# Designing an antibody Fv against a winged helix-turn-helix regulator

The target is a winged helix-turn-helix transcriptional regulator from Desulfitobacteriaceae, possibly a single domain of it. The binding site is largely helical, with adjoining loop and strand residues, and mixes hydrophobic and charged side chains.

Target sequence: MITEDSKIIYKHMMTFMGLFHEKFVQPFRSELAPHSNLKKNHFKIINILFIEKTLTLTEISKALDIEKGSLTSLIDNLVEREMVIRSNDPNDRRKQLISLSPKGQEEMVRIIDFYIDKMSEYLERFEREEVKEFRSNLEKSVDFLKKL

Starting Fv: VH: QVQLPESGPRLVKPSETLSLTCSVSGESISKGFAQYTWIRQHPGKGLEWIGNISYYGHAEYSPSLKTRLTISIDTSKNQFYLRLNSATAADTAVYYCARTSTDGVFFGFPGETSVVWGQGTTVTVSS VL: DIVMTQSPLSLPVTPGEPASISCRSSQSLPQSKYYSPLDWYLQKPGQSPQLLIYLASFRASGVPDRFSGSGSGTYFTLKISRVEAEDVGVYYCMQEFQQIYTFGQGTKVEIK

The predicted pose of the binder on its target:
């Protein structure tokens, strides 16, 4: 009973993730990533800073499970690219605070615009009511997953 | 189902420390991609951001309050705190705690943002 | 510090009519087609604030379709396509650019 539903839900979720990767992530990498020249770990750092705003080097290291020496090199690269800002904690001069620059925040915004534009491209050949039904079904699925 | 009851003294004497606790129920404060925030509202006035703290323990403060303000988090008690030193009558306000969450972060792209507010607690600073 | 200035500060409305509230920032927020670090909140009488719109144009869960947000740079707009009696309260914009958040002064919406 529950095992049967679990198998079906698992297969649908894996299929959804694969299709999302094919339709959105691959075009993003081929169309946008050559301009940014940012690696996977650069995006992880930018993402956590976009959400958490300001973190110390130690906090980023723990959150992303990245060794501090490697993280220092990644942060140096992001600072050089003007994506990230270093500042000193006024209460502890040894602590470096890491945050997104205005350019780093603009990059995150540009990525979101790309994804919404790509979705609009895919949807333009479908009838309005079919698109609305798809939207409704996604909302219900998201609401269910939030309960877990 | 997330709830954020505020608690602490409702009357504070001038020059003393205003201390409030926000208890988080319905989720773990150790959940990633969440910010825990204090906001206040003076009588008949608008909203004022006080500061916030991430579950990692990093806090940001309003510049106007920064010299008197400490926000902290205790993940084992599932609580975060406001301490405002050297209280004056100008600190009389309704104090809210809030939690901002970004759900479903995928490949560096944030999902939905949701905000849960406490019901607010009135703190009066008076002799 | 980024100052957020709302207009109008008081907005009497007639149910069924459209309404519009603007918010200007003292410095440019990131430019985007769909996304900017500007949120809108509603505080109904006697209640805690609630999120309406996040990132300039995204409706929060459960917010009716009659609410929409737009704008970028220094100028942002919240629109209500058909005002209902339950929409009364004080509307705030809030910028979340960089690490310091600031609210606008609020727009009180009330029935004529």
């Amino acid at each position: 009973m529950i095992t049967e539903d679990s198998k079906i839900i698992y297969k649908h979720m894996m299929t959804f993730m694969g299709l999302f990767h094919e339709k959105f992530v691959q075009p993003f990498r081929s169309e946008l990533a050559p301009h940014s020249n940012l690696k996977k770990n650069h995006f992880k750092i930018i993402n956590i800073l976009f959400i958490e705003k300001t973190l110390t080097l130690t906090e980023i290291s723990k959150a992303l499970d990245i060794e501090k020496g490697s993280l220092t090199s990644l942060i140096d690269n992001l600072v050089e690219r003007e994506m990230v800002i270093r500042s000193n904690d006024p209460n502890d001069r040894r602590k470096q605070l890491i945050s997104l620059s205005p350019k780093g925040q603009e990059e995150m915004v540009r990525i979101i615009d790309f994804y919404i534009d790509k979705m609009s491209e895919y949807l333009e050949r479908f009838e309005r009511e079919e698109v609305k039904e798809f939207r409704s079904n996604l909302e219900k699925s998201v609401d269910f997953l939030k309960k877990l | 189902q997330v709830q954020l009851p505020e608690s602490g003294p409702r009357l504070v004497k001038p020059s003393e420390t205003l201390s409030l606790t926000c208890s988080v129920s319905g989720e773990s404060i150790s959940k990633g991609f969440a910010q825990y925030t204090w906001i206040r509202q003076h009588p008949g006035k608008g909203l004022e951001w006080i500061g916030n703290i991430s579950y990692y323990g990093h806090a940001e403060y309003s510049p106007s309050l920064k010299t008197r303000l400490t926000i902290s988090i205790d993940t084992s008690k599932n609580q975060f705190y406001l301490r405002l030193n050297s209280a004056t009558a100008a600190d009389t306000a309704v104090y809210y705690c809030a939690r901002t969450s970004t759900d479903g972060v995928f490949f560096g792209f944030p999902g939905e943002t949701s905000v849960v507010w406490g019901q607010g607690t009135t703190v009066t600073v008076s002799s | 510090d980024i100052v957020m200035t709302q207009s109008p500060l008081s907005l009497p409305v007639t149910p069924g009519e459209p309404a519009s509230i603007s918010c200007r920032s003292s410095q440019s927020l990131p430019q985007s087609k769909y996304y900017s670090p500007l949120d809108w909140y509603l505080q109904k009488p006697g209640q805690s604030p609630q999120l309406l719109i996040y990132l300039a144009s995204f409706r929060a869960s459960g917010v009716p379709d009659r609410f929409s947000g737009s704008g970028s740079g220094t100028y942002f707009t919240l629109k209500i396509s058909r005002v209902e009696a339950e929409d009364v309260g004080v509307y705030y914009c809030m910028q979340e650019f960089q690490q310091i958040y600031t609210f606008g002064q609020g727009t009180k919406v009330e029935i004529k």

Numbering is sequential along each chain. Binder residues are marked VH or VL, and unmarked residues belong to the target. All structures and binding effects here come from calculation, not experiment. Each candidate is compared with the working design, the best so far, which is initially the starting Fv.

## The light-chain loops and CDR-H1

What does VL S32K/F58V do? The pair is predicted to be severely damaging and is dropped. In the working design, VL Ser32 packs against target Val109 and hydrogen-bonds to Asp113, while VL Phe58 rests on Ile116. The candidate has no reliable pose, so its contacts cannot explain the result. A long lysine may not fit where serine does, or valine may be too short to replace the ring.

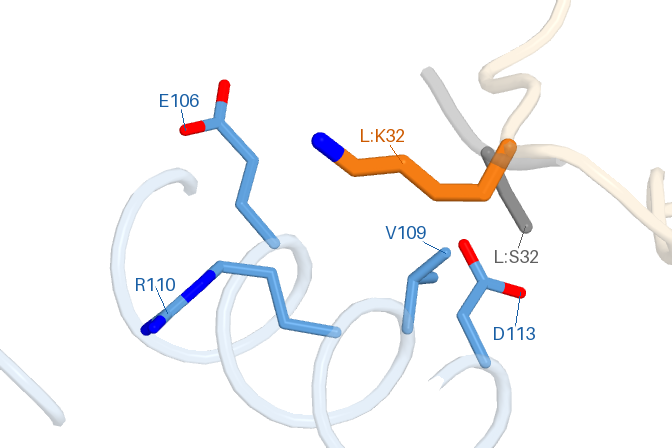
VL S32K is shown near target Val109, Arg110 and Asp113, with the old side chain gray, the new one orange and target residues blue. Each close-up shows one of several predicted models, with close polar atoms joined by dashes; a bond that most other predictions lack is treated as absent in the text.

How does VH F33Y with VL Q31K fare? This candidate is predicted to be advantageous and becomes the working design. VH Tyr33 keeps phenylalanine's packing on target Ile51 and backbone hydrogen bond to Glu52, and adds packing on Glu52. VH His58 also gains a hydrogen bond to Glu59. VL residue 31 only grazes Val109 either way. Tyrosine may suit this partly polar spot, but the two effects are not separated.

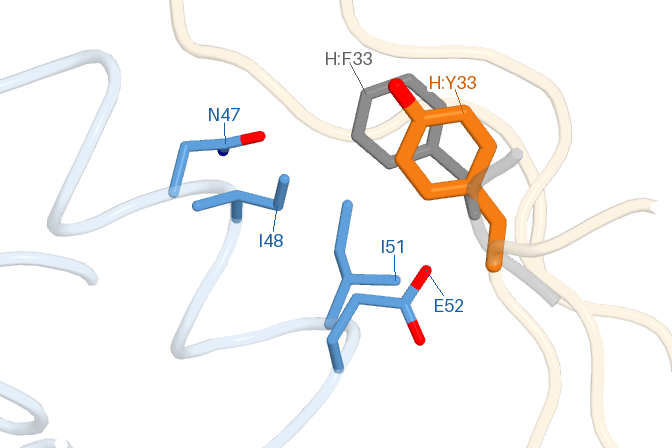
VH F33Y is shown with target Ile48, Ile51 and Glu52.

What follows from VL F97T/Q99D in CDR-L3? The prediction is that it is damaging, so it is set aside. VL Phe97 packs on target Pro102 and Gln105, and VL Gln99 brushes Lys53 and its neighbors. Neither new residue holds a steady contact, perhaps because these smaller, polar side chains fall short of the surface.

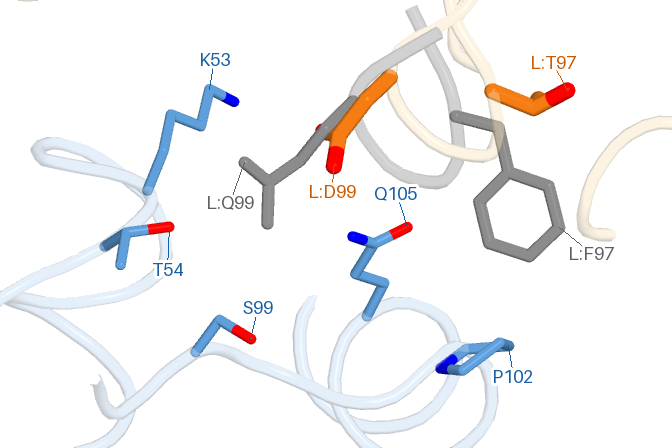
VL F97T/Q99D is shown with target Lys53, Thr54, Pro102 and Gln105.

Does VL P30V in CDR-L1 matter? It is predicted to be tolerated, leaving the working design unchanged. Valine packs on target Glu106 and Val109 just as proline does, suggesting that another compact nonpolar residue can serve here. Elsewhere, gains such as VL Glu96's backbone hydrogen bond to Lys53 accompany the loss of VH Tyr33's contacts with Glu52.

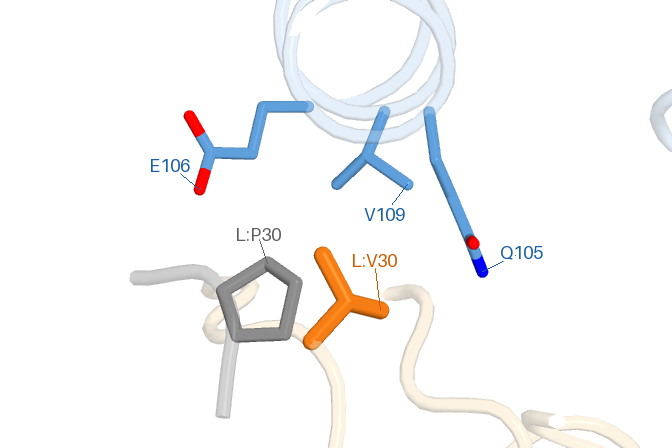
VL P30V is shown with target Gln105, Glu106 and Val109.

## CDR-H3 and the aromatic positions

What happens with VH D103V in CDR-H3? The replacement is predicted to be damaging, and aspartate stays. VH Asp103 forms a salt bridge with target Lys146, whereas valine makes no lasting contact. Losing the charge pair is a likely cause, although VH Tyr33 also loses Ile51 and VH His58 loses its hydrogen bond to Glu59.

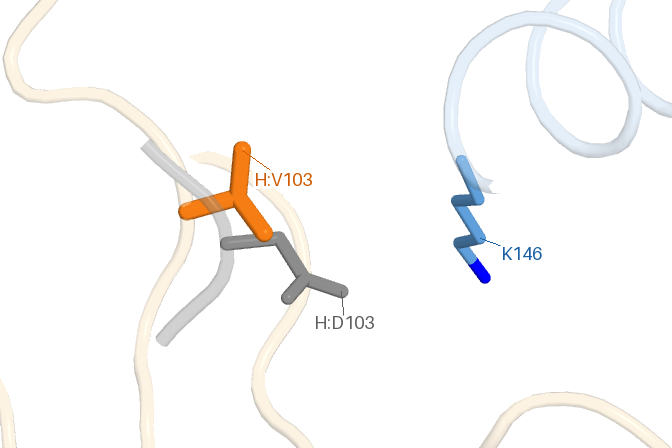
VH D103V is shown with target Lys146.

How does VH Y33W with VL Y35D compare? Predicted to be damaging, this candidate is discarded. VH Trp33 keeps target Ile51 and the backbone bond to Glu52, but trades packing on Glu52 for Ile48. VL Tyr35 covers Phe50, Val109 and Ile112; aspartate retains only Ile112 and sits close to Asp113. Like charges beside a hydrophobic patch are a plausible liability, though the tryptophan may share the blame.

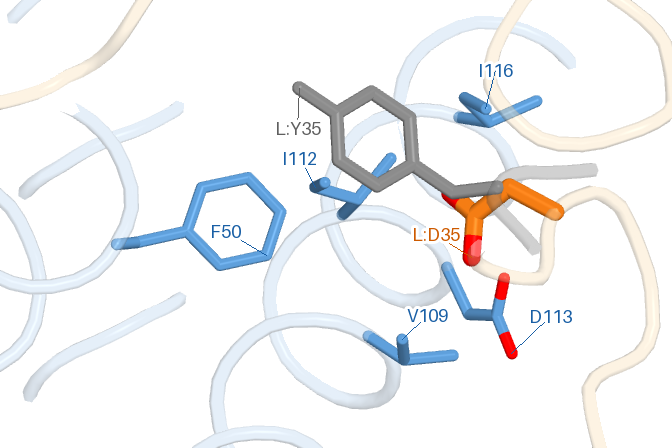
VL Y35D is shown with target Phe50, Val109, Ile112 and Asp113.

What is the effect of VL Y35L/E96W? The combination is predicted to be advantageous, and both replacements enter the working design. VL Leu35 keeps target Ile112 but gives up Phe50 and Val109. In CDR-L3, VL Glu96 only skims Lys53, whereas tryptophan packs on Phe50. The pair may share out the hydrophobic surface better, with the new ring covering what leucine leaves free.

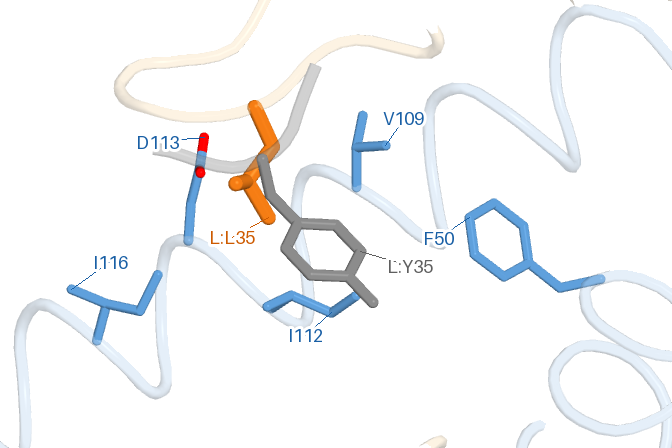
VL Y35L is shown with target Phe50, Val109 and Ile112.

Where does VH Y33K with VL P30L lead? It is predicted to be strongly damaging and goes no further. VH Lys33 loses tyrosine's packing on target Ile51 and its backbone bond to Glu52, which it scarcely reaches despite the opposite charge. Nearby VH Gln35 loses its hold on Glu52 and Lys53. VL Leu30 extends proline's contact with Glu106 to Gln105 and Val109. The missing ring seems the likelier cause, but leucine is not tested alone.

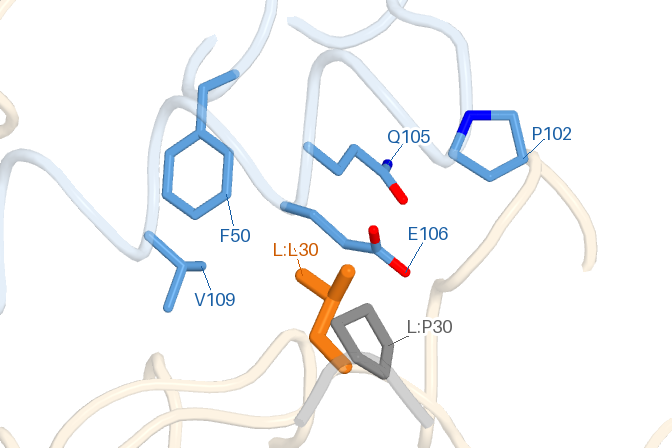
VL P30L is shown with target Gln105, Glu106 and Val109.

## CDR-H2 and the third loops

What comes of VH Y56F with VL Q99H? Both together are predicted to be tolerated, and the working design stands. In CDR-H2, phenylalanine preserves tyrosine's packing on target Leu55 and Glu59, so the hydroxyl appears dispensable. VL Gln99 hydrogen-bonds to Thr54 and the Lys53 backbone; histidine bonds to the Leu100 backbone instead, which may compensate.

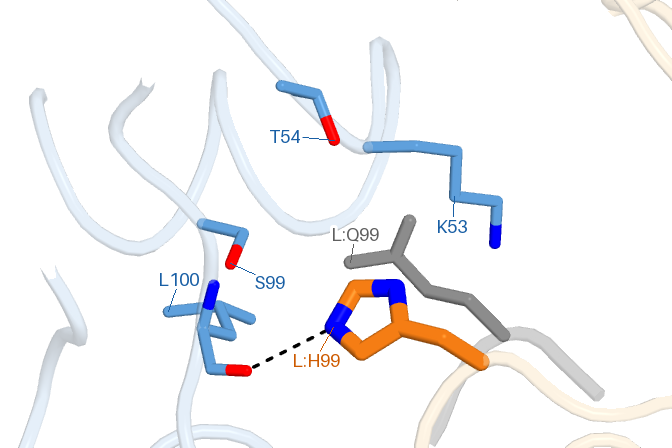
VL Q99H is shown with target Lys53, Thr54 and Leu100.

And VH F107W with VL Q99N? The predicted effect is about neutral, so neither is kept. VH Phe107 packs on target His21 and Val25, and the larger tryptophan retains only Val25. VL Asn99 still packs on Lys53 but lacks glutamine's hydrogen bonds. This suggests that those bonds contribute little overall.

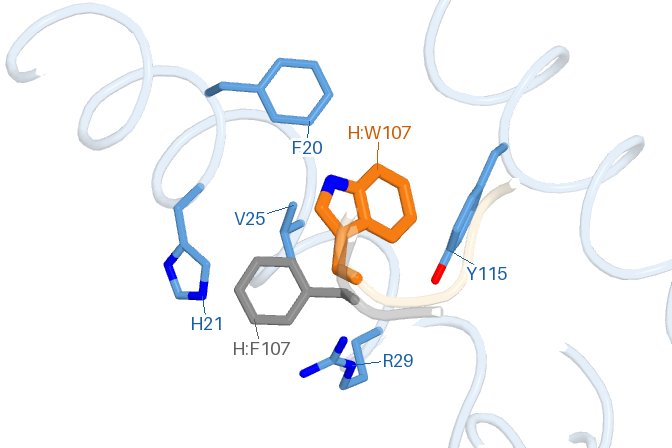
VH F107W is shown with target Phe20, His21 and Val25.

## CDR-L1 and CDR-H1

How does VL P37L perform? This single replacement is predicted to be advantageous and joins the working design. VL Pro37 has no steady target contact, while leucine packs on Phe50, Gln105 and Val109. VH Pro110 also gains Phe50, and VL Pro30 gains Val109. The longer nonpolar side chain probably fills unused space over this patch, and freeing the backbone from proline may help.

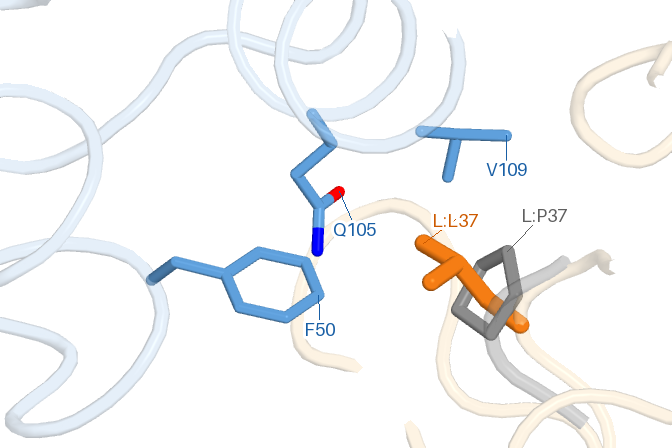
VL P37L is shown with target Phe50, Gln105 and Val109.

What if VH Y33F and VL L35Y restore two starting residues? The result is predicted to be damaging, so neither is adopted. VH Phe33 keeps tyrosine's contacts with target Ile51 and Glu52. VL Tyr35 keeps leucine's packing on Val109, Ile112 and Asp113, adds hydrogen bonds to their backbone and reaches Ile116. Those gains do not explain the decline. Possible costs are VL Tyr34's lost backbone bond to Asp113 and VH Tyr56's lost packing on Glu52.

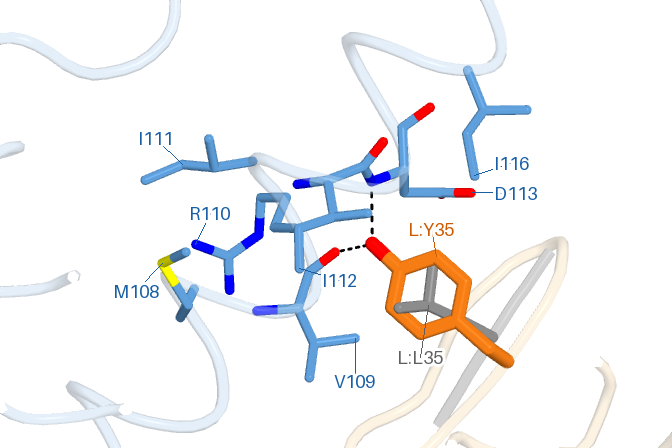
VL L35Y is shown with target Val109, Ile112, Asp113 and Ile116.

## The heavy-chain loops and CDR-L2

What does VH Y56W/T102I bring? The candidate is predicted to be tolerated but is not carried forward. VH Trp56 still packs on target Leu55 and Glu59, and exchanges packing on Glu52 for a hydrogen bond. In CDR-H3, isoleucine rests on Ile51 as threonine does. VH Pro110 loses Phe50 and Ile112, which may offset any gain.

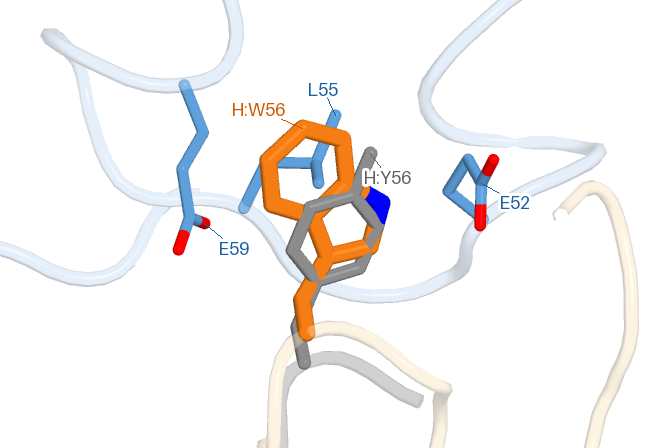
VH Y56W is shown with target Glu52, Leu55 and Glu59.

How does VH T102P with VL F58I turn out? Little change is predicted, and the working design remains. VH Pro102 maintains the contact with target Ile51, while VL Ile58 only grazes Ile116, where phenylalanine packs. VL Leu35 now reaches Ile116, perhaps making up for the lost ring.

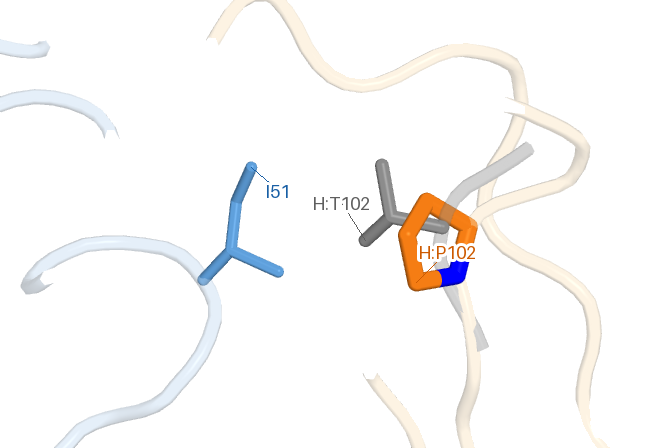
VH T102P is shown with target Ile51.

What about VH T102E alone? It is predicted to be tolerated, with no clear gain, so threonine stays. Glutamate also packs on target Ile51, presumably through its methylene groups. Since isoleucine and proline make the same contact, this position seems to accept widely different chemistry.

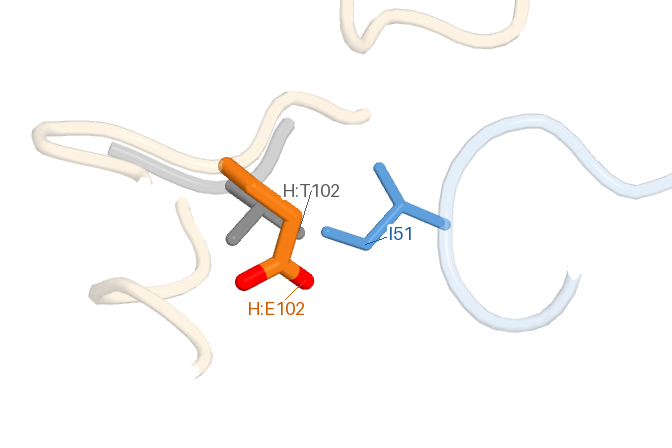
VH T102E is shown with target Ile51.

## The whole interface

The best design carries VH F33Y and VL Q31K/Y35L/P37L/E96W. It is predicted to be far better than the starting Fv, with a confidently modelled interface.

Final Fv: VH: QVQLPESGPRLVKPSETLSLTCSVSGESISKGYAQYTWIRQHPGKGLEWIGNISYYGHAEYSPSLKTRLTISIDTSKNQFYLRLNSATAADTAVYYCARTSTDGVFFGFPGETSVVWGQGTTVTVSS VL: DIVMTQSPLSLPVTPGEPASISCRSSQSLPKSKYLSLLDWYLQKPGQSPQLLIYLASFRASGVPDRFSGSGSGTYFTLKISRVEAEDVGVYYCMQWFQQIYTFGQGTKVEIK

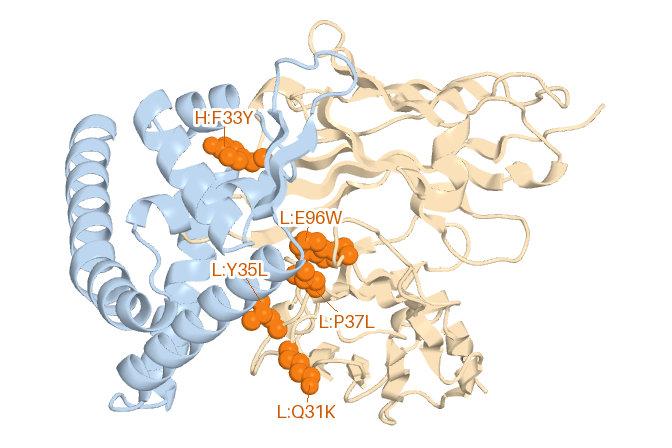
The final complex is shown with the target pale blue, the binder pale orange and side chains that differ from the start as orange spheres.

The predictions favor nonpolar coverage of target Phe50, Val109 and Ile112, shared among VL Leu35, Leu37 and Trp96 and VH Pro110. Only VL Leu37's benefit is shown in isolation. They also favor aromatic rings at VH 33, preferably tyrosine against Ile51 and Glu52, and at VL 97 against Pro102 and Gln105.

Polar contacts border this core. VL Ser32, Lys33 and Tyr34 engage target Asp113 and Asp117, while VH Gln35 and His58 hydrogen-bond to the Glu52 backbone and Glu59. Acidic CDR-H3 residues are favored near Lys146: VH Glu112 makes the final salt bridge, and VH Asp103 is preferred to valine. There is latitude at VH 102, among aromatics at VH 56 and 107, and among neutral polar residues at VL 99.

The predictions argue against lysine at VH 33, an acid at VL 35 beside Asp113, and the VL S32K/F58V and F97T/Q99D pairs, although each of these warnings rests on a double replacement.